The target was a DUF1508 domain-containing protein from Lactobacillaceae.

Target sequence: MKNAYVVKLGNLYVFEVINPYYRMTSIAREACYLDYNKAKETAESIGGKVYKVVLEEVKNEGKICLR

Starting nanobody sequence: QVQLQESGGGLVQAGGSLRLSCAVSGSNFGLYILGWYRQAPGKQREFVASILSDGSTNYRDSVKGRFTISRDNAKNTVYLQMNSLKPEDTAVYYCNALAEDYEVYGEEGWYWGQGTQVTVSS

A model of the two together, with the target as the first chain:
């Protein structure tokens, strides 16, 4: 997946990159998904860290994510 | 509203040291991510160091081992100790605060000081 990375600074996620500024959010689902090179560049610009987003299978062991 | 005021800049010889201070007004100092950025003439502002509310730190690679960021929550002040200074460290240094909000609402709030000049002569 090309855009599989997010950038965090503490508990904040990068939401939008507007050079030279960055909009941040505490809500993980709002995070901007970036390719690795852009995520690394973004993290370096604010002293953040790059996180790879991976999918994990949810095993049904008596726990269900309800909608 | 958050106000930041830097001090401690000046002229120093290569190999010397400076300590920058940044006084932060307002409430919630302990909840901010605090940082130092710098901008040399004709260049983009670049990250130097940050310190999170839990005290963990991060540094630009070129300053690791030479610069130390710290915070004093009792004095609402963040510091940058700069050792082994090089001419390439010459810049206006800005301190900043970013509100770290754990509420569901998600908030953004970068606050910047006016900057202090650091000049390192060769």
């Amino acid at each position: 997946m090309k855009n599989a990375y997010v950038v965090k600074l503490g508990n904040l996620y990068v939401f939008e990159v507007i050079n030279p500024y960055y909009r941040m959010t505490s809500i993980a689902r709002e995070a901007c998904y970036l390719d690795y090179n852009k995520a690394k560049e973004t993290a370096e610009s604010i002293g953040g860290k790059v996180y790879k987003v991976v999918l994990e299978e949810v095993k049904n062991e008596g726990k269900i994510c309800l909608r | 509203q958050v106000q930041l005021q830097e001090s401690g800049g000046g002229l120093v010889q290569a190999g010397g040291s400076l300590r920058l201070s940044c006084a932060v007004s307002g409430s919630n100092f302990g909840l901010y991510i605090l940082g130092w950025y710098r901008q040399a003439p004709g260049k983009q502002r670049e990250f130097v160091a940050s310190i999170l509310s839990d005290g963990s730190t991060n540094y630009r690679d070129s300053v690791k081992g030479r610069f130390t960021i710290s915070r004093d929550n009792a004095k609402n002040t963040v510091y940058l100790q700069m050792n082994s200074l090089k001419p390439e460290d010459t810049a206006v240094y800005y301190c900043n605060a970013l509100a770290e909000d754990y509420e569901v609402y998600g908030e953004e709030g970068w606050y910047w000081g006016q900057g202090t000049q650091v000049t390192v002569s060769s």

All structures, and all gains or losses in binding, were computed rather than measured.

## Design 1: L98F

L98F enlarged the binder's CDR3 residue Leu98, which lay against target Leu12 and Met24. The mutant's predicted binding was greatly diminished, and the starting nanobody remained the incumbent, the best design so far. No reliable complex emerged, suggesting that an aromatic ring did not fit here.

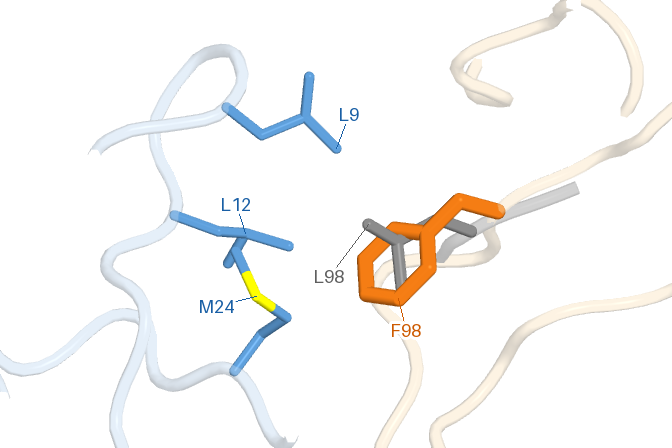
L98F is shown beside target Leu9, Leu12 and Met24, with the old side chain gray, the new one orange and target residues blue. Dashes in these pictures mark polar contacts in a single prediction; a bond that most other predictions lack is treated as absent in the text.

## Design 2: E108M

E108M replaced a CDR3 glutamate that formed a salt bridge with target Arg23. The mutation merited attention because it improved predicted binding, and it was carried forward. In a shifted pose, Met108 contacted target Leu12 and Met24 and made a backbone-to-backbone hydrogen bond with the latter. Binder Ile33 reached target Leu12 and the backbone of binder Gly106 bonded to target Thr25 and Ser26, while binder Glu100 lost contacts with target Asn11. The added nonpolar packing and backbone bonds probably outweighed the lost charge pair.

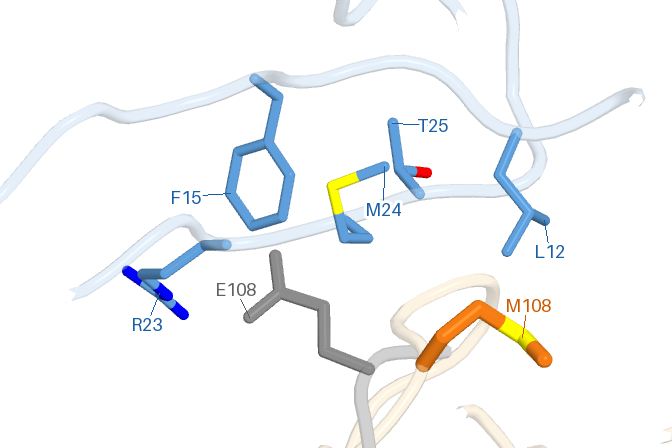
E108M is shown with target Leu12, Arg23 and Met24.

## Design 3: L98T, M108L, W110F

L98T, M108L and W110F altered three CDR3 residues surrounding target Met24. Leu98 and Met108 also touched target Leu12, while Trp110 touched target Ile46 and hydrogen-bonded to the backbone of target Tyr22. As a result of these mutations, predicted affinity fell far below the incumbent's. The binder could not be placed with confidence. Threonine offers less nonpolar surface and phenylalanine lacks the indole NH, but no single cause was isolated.

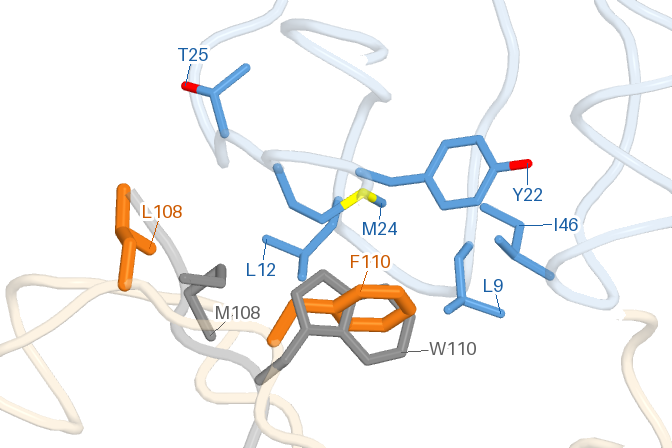
W110F and M108L are shown with target Leu12, Tyr22, Met24 and Ile46.

## Design 4: G106T

G106T added a side chain to CDR3 Gly106, whose backbone bonded to target Thr25 and Ser26. Binding after this mutation was tentatively predicted to be reduced, and the incumbent stayed. Thr106 only grazed target Met24 and Thr25, and the binder lost packing against target Leu12 and Phe15. The loop's close approach probably depended on glycine's small size or flexibility.

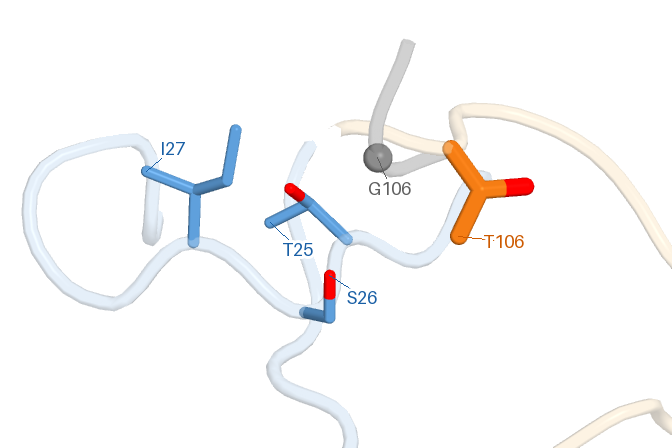
G106T is shown with target Thr25, Ser26 and Ile27.

## Design 5: V104Y, E107K

V104Y and E107K changed two CDR3 residues. Val104 had no persistent target contact, whereas Glu107 rested on target Phe15 and paired with target Arg23. The mutant showed diminished predicted binding and was dropped. Tyr104 remained unengaged, while Lys107 touched target Phe15 and Thr25 and formed a salt bridge with target Glu30. That bridge may have been a poor substitute for the original.

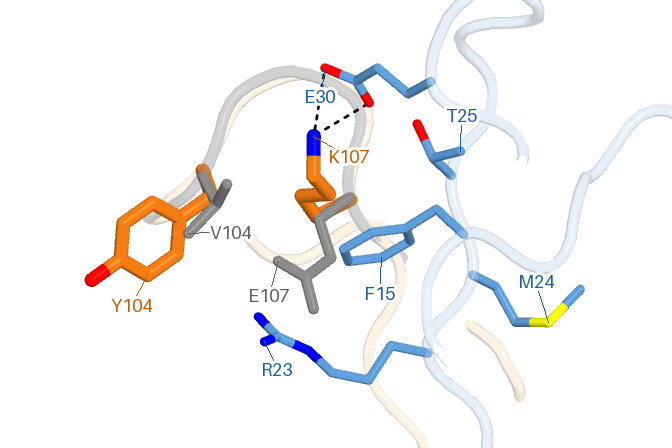
E107K and V104Y are shown with target Phe15, Arg23 and Glu30.

## Design 6: L98I, A99H, E107K

L98I, A99H and E107K all lay in CDR3. Leu98 had contacted target Leu12 and Met24, Glu107 had contacted target Phe15 and Arg23, and Ala99 had no steady partner. The combination was of interest because it impaired predicted binding; it was not kept. Ile98 merely brushed target Leu9 and Leu12, His99 found no partner, and Lys107 kept target Phe15 but paired with target Glu30. Looser packing and the charge reversal could both have contributed.

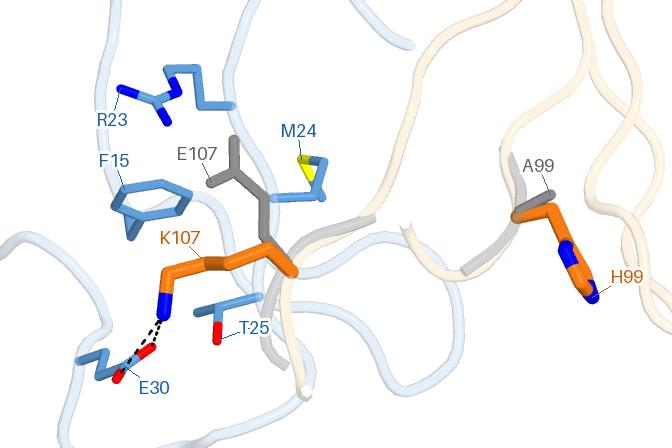
E107K and A99H are shown with target Phe15, Arg23 and Glu30.

## Design 7: L52F, A99H

L52F enlarged CDR2 Leu52, which sat against target Gly10, and A99H replaced the unengaged CDR3 alanine. As a result, computed affinity decreased sharply and the incumbent stood. No dependable pose was found. Phenylalanine may have crowded the target loop, although an effect of His99 could not be excluded.

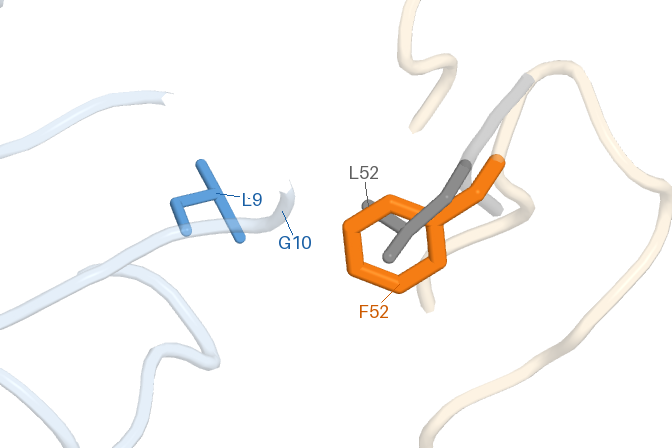
L52F is shown with target Leu9 and Gly10.

## Design 8: I33W, L52H, E107V

I33W, L52H and E107V spanned all three CDRs. Binder Ile33 had touched target Leu9 and Leu12, Leu52 had touched target Gly10, and Glu107 had touched target Phe15 and Arg23. Predicted binding afterwards was much reduced, and the design was discarded. Without a credible pose, the effects of added bulk, added polarity and lost charge could not be separated.

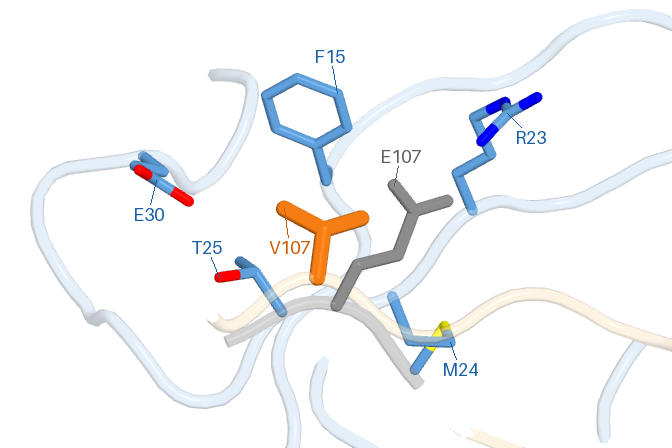
E107V is shown with target Phe15 and Arg23.

## Design 9: L98I

L98I alone changed the branching of the CDR3 side chain facing target Leu12 and Met24. This mutant's modelled binding was diminished, leaving the incumbent in place. Ile98 made only glancing contact with target Leu9 and Leu12. Since the two isomers are similarly nonpolar, shape apparently mattered in this version of the loop.

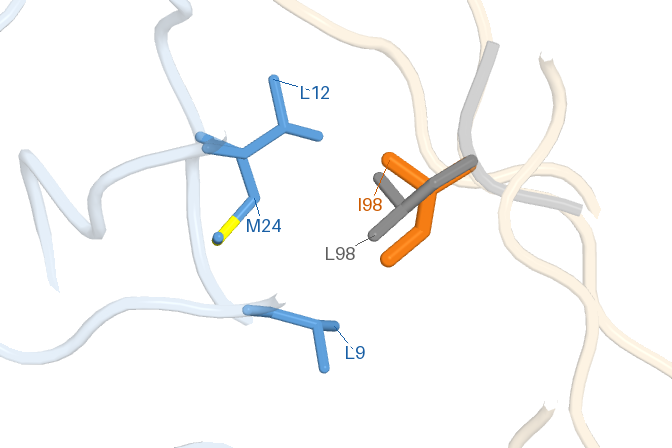
L98I is shown with target Leu9, Leu12 and Met24.

## Design 10: W110L

W110L removed the CDR3 indole that covered target Met24 and Ile46 and bonded to the backbone of target Tyr22. The mutation was informative because it severely impaired predicted binding; it was rejected. No convincing complex formed, probably because leucine could supply neither the broad ring surface nor a side-chain hydrogen bond.

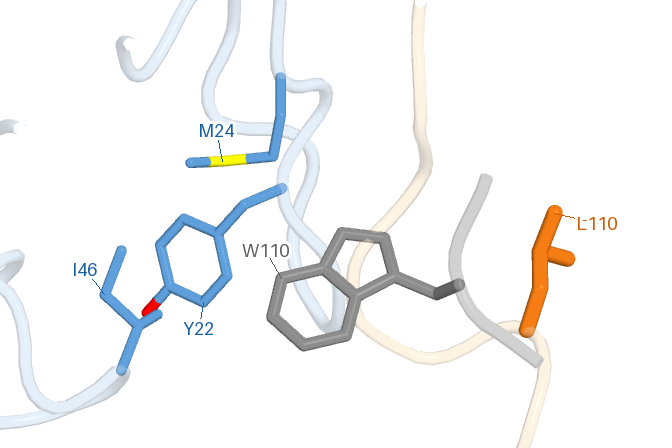
W110L is shown with target Tyr22, Met24 and Ile46.

## Design 11: L52F, L98R, G106A

L52F, L98R and G106A changed the binder residues contacting, respectively, target Gly10, target Leu12 and Met24, and target Thr25 and Ser26. In consequence, predicted affinity dropped far below the incumbent's. The pose was unresolved. A charge among nonpolar residues was one plausible cause, as was crowding at either of the other sites.

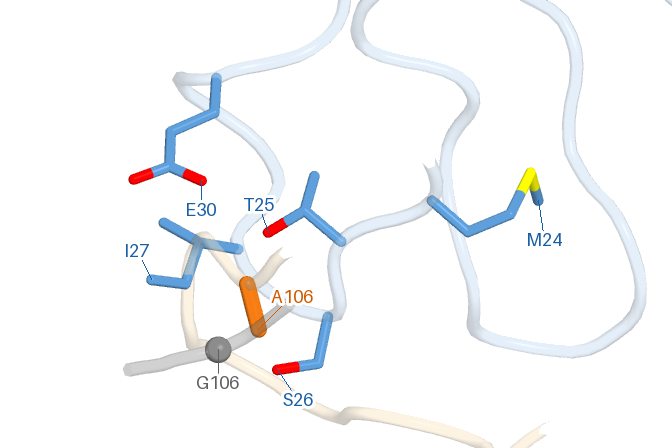
G106A, laid onto the earlier design's pose, is shown with target Thr25, Ser26 and Ile27.

## Design 12: Y105V, E107D

Y105V and E107D shortened two CDR3 side chains, the first resting on target Ile27 and the second engaging target Phe15 and Arg23. Binding after the pair was tentatively predicted to be weaker, so neither was kept. Val105 had no stable contact and Asp107 scarcely reached target Arg23, suggesting that length mattered. The pose shifted: binder Glu100 regained a bond to target Asn11, but binder Gly106 lost bonds to target Thr25 and Ser26, and binder Ile33 left target Leu12.

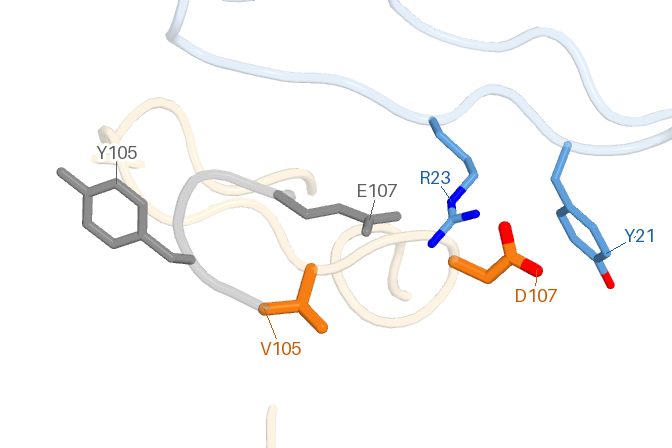
E107D and Y105V are shown with target Tyr21 and Arg23, with the old binder laid onto the new pose.

## Design 13: E107P

E107P put proline in place of the CDR3 glutamate engaging target Phe15 and Arg23. The mutant's predicted binding was greatly diminished relative to the incumbent. Pro107 still touched target Phe15, but the salt bridge vanished, as did the bonds from binder Gly106 to target Thr25 and Ser26. Proline's ring probably distorted the neighbouring backbone.

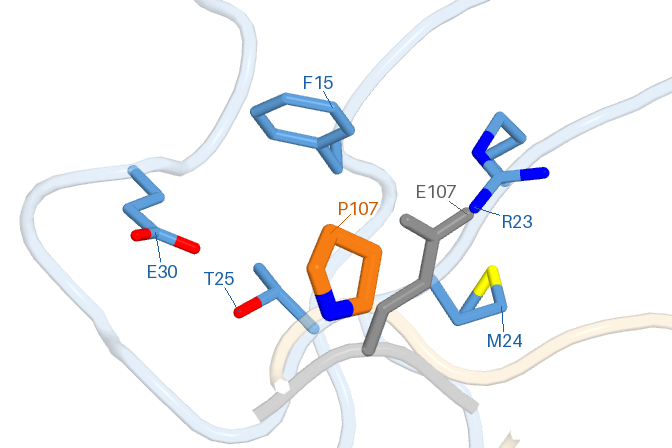
E107P is shown with target Phe15, Arg23 and Thr25.

## Design 14: G30N, N58T, V104Y

G30N in CDR1 and V104Y in CDR3 changed residues without lasting target contacts, while N58T replaced a CDR2 asparagine hydrogen-bonded to the backbone of target Gly47. The set deserved notice because it improved predicted binding, and this design became the incumbent. Thr58 lay against target Gly47, Asn30 and Tyr104 stayed unengaged, and binder Gly106 lost its bond to target Thr25. These contacts did not explain the gain.

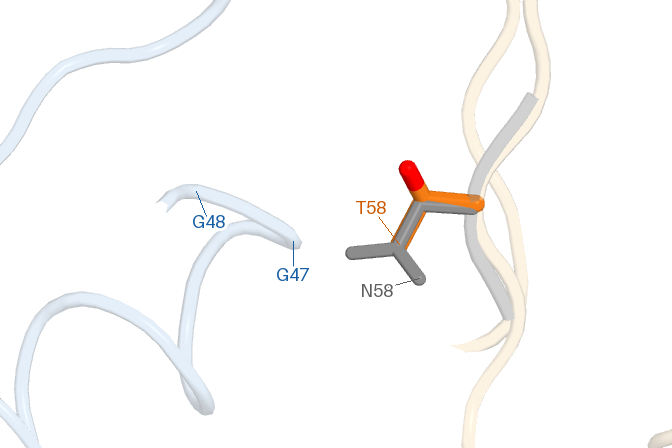
N58T is shown with target Gly47 and Gly48.

## Design 15: L52I, T58R, G106P

L52I, T58R and G106P altered the binder's contacts with target Gly10, Gly47 and Ser26, respectively. As a result, expected affinity decreased steeply and the incumbent was retained. No trustworthy pose remained. Proline lacks a backbone NH and may have disrupted bonding to target Ser26, though either CDR2 mutation could also have contributed.

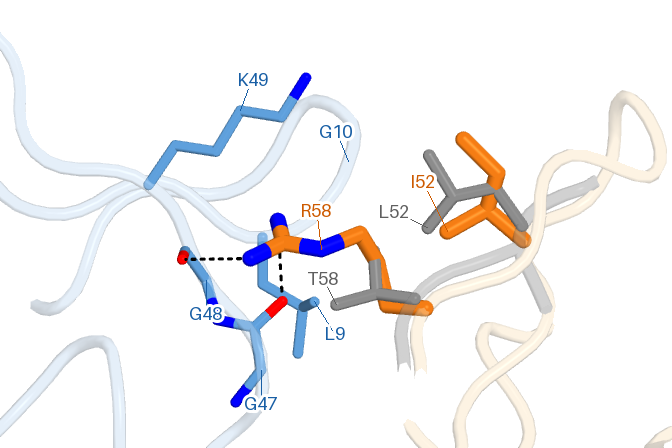
T58R and L52I are shown with target Gly10, Gly47 and Lys49.

## Design 16: L98I, E107K

L98I and E107K replaced the CDR3 leucine on target Leu12 and Met24 and the glutamate on target Phe15 and Arg23. Modelled binding afterwards was much reduced, and the pair was dropped. Ile98 again only skimmed target Leu9 and Leu12, while Lys107 touched target Phe15 and paired with target Glu30. Contacts gained by binder Gly106 with target Thr25, and by binder Met108 with target Met24, apparently did not compensate.

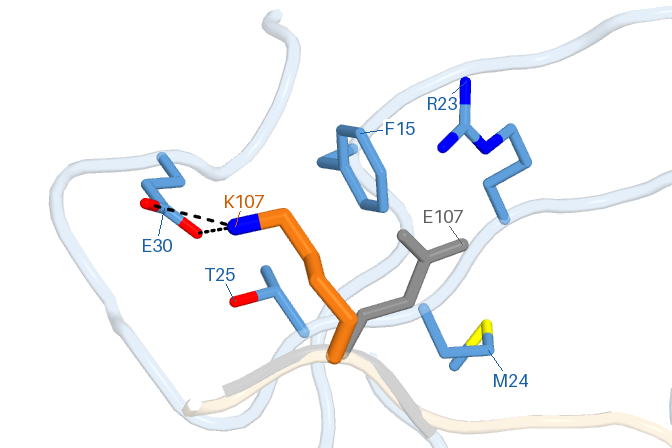
E107K is shown with target Phe15, Arg23 and Glu30.

## Design 17: L98I, D101G

L98I and D101G changed the CDR3 leucine on target Leu12 and Met24 and a nearby aspartate that had no steady contact in the incumbent. The mutant's predicted binding was enhanced, and both mutations were kept. Ile98 now nestled against target Leu12 and Met24, and Gly101 lightly touched target Asn11. Binder Glu100 bonded to the backbone of target Asn11 and contacted target Leu12, and the backbone of binder Tyr104 bonded to target Ser26. Binder Ile33 lost target Leu12, and binder Trp110 lost target Ile46. Because L98I alone had been unfavourable, glycine may have let the loop settle around isoleucine, but D101G was never tested separately.

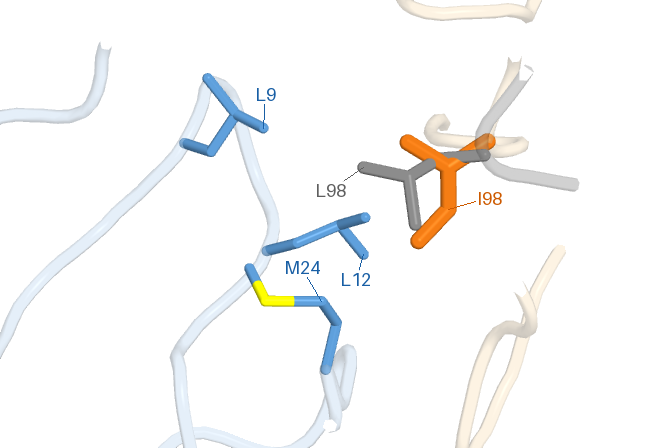
L98I is shown with target Leu9, Leu12 and Met24.

## Final design and target preferences

Design 17 was the best overall, carrying G30N, N58T, L98I, D101G, V104Y and E108M. Its predicted binding was far better than the starting nanobody's, with moderate confidence in the modelled interface.

Final sequence: QVQLQESGGGLVQAGGSLRLSCAVSGSNFNLYILGWYRQAPGKQREFVASILSDGSTTYRDSVKGRFTISRDNAKNTVYLQMNSLKPEDTAVYYCNAIAEGYEYYGEMGWYWGQGTQVTVSS

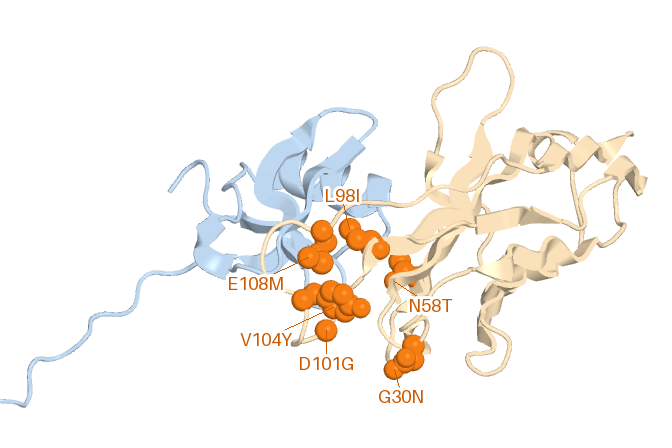
The final complex is shown with the target pale blue, the binder pale orange and side chains differing from the start as orange spheres.

The predictions favored a CDR3 that covered target Leu12 and Met24 with well-fitted nonpolar side chains: methionine at 108, tryptophan at 110, and leucine at 98, or isoleucine when accompanied by Gly101. They also favored glycine at binder position 106 for backbone bonding to target Ser26, and glutamate at 107 to reach target Phe15 and Arg23. Around this core, binder Ile33 and Leu52 met target Leu9 and Gly10, binder Phe47 and Thr58 covered the region around target Gly47, and binder Tyr105 met target Ile27.

The predictions disfavored the single binder mutations L98F, W110L, G106T and E107P, which argued against overfilling or hollowing the nonpolar core and against stiffening the loop. Designs that replaced binder Leu52, or that shortened Glu107 or reversed its charge, also fared worse, although those changes were tested only in combinations.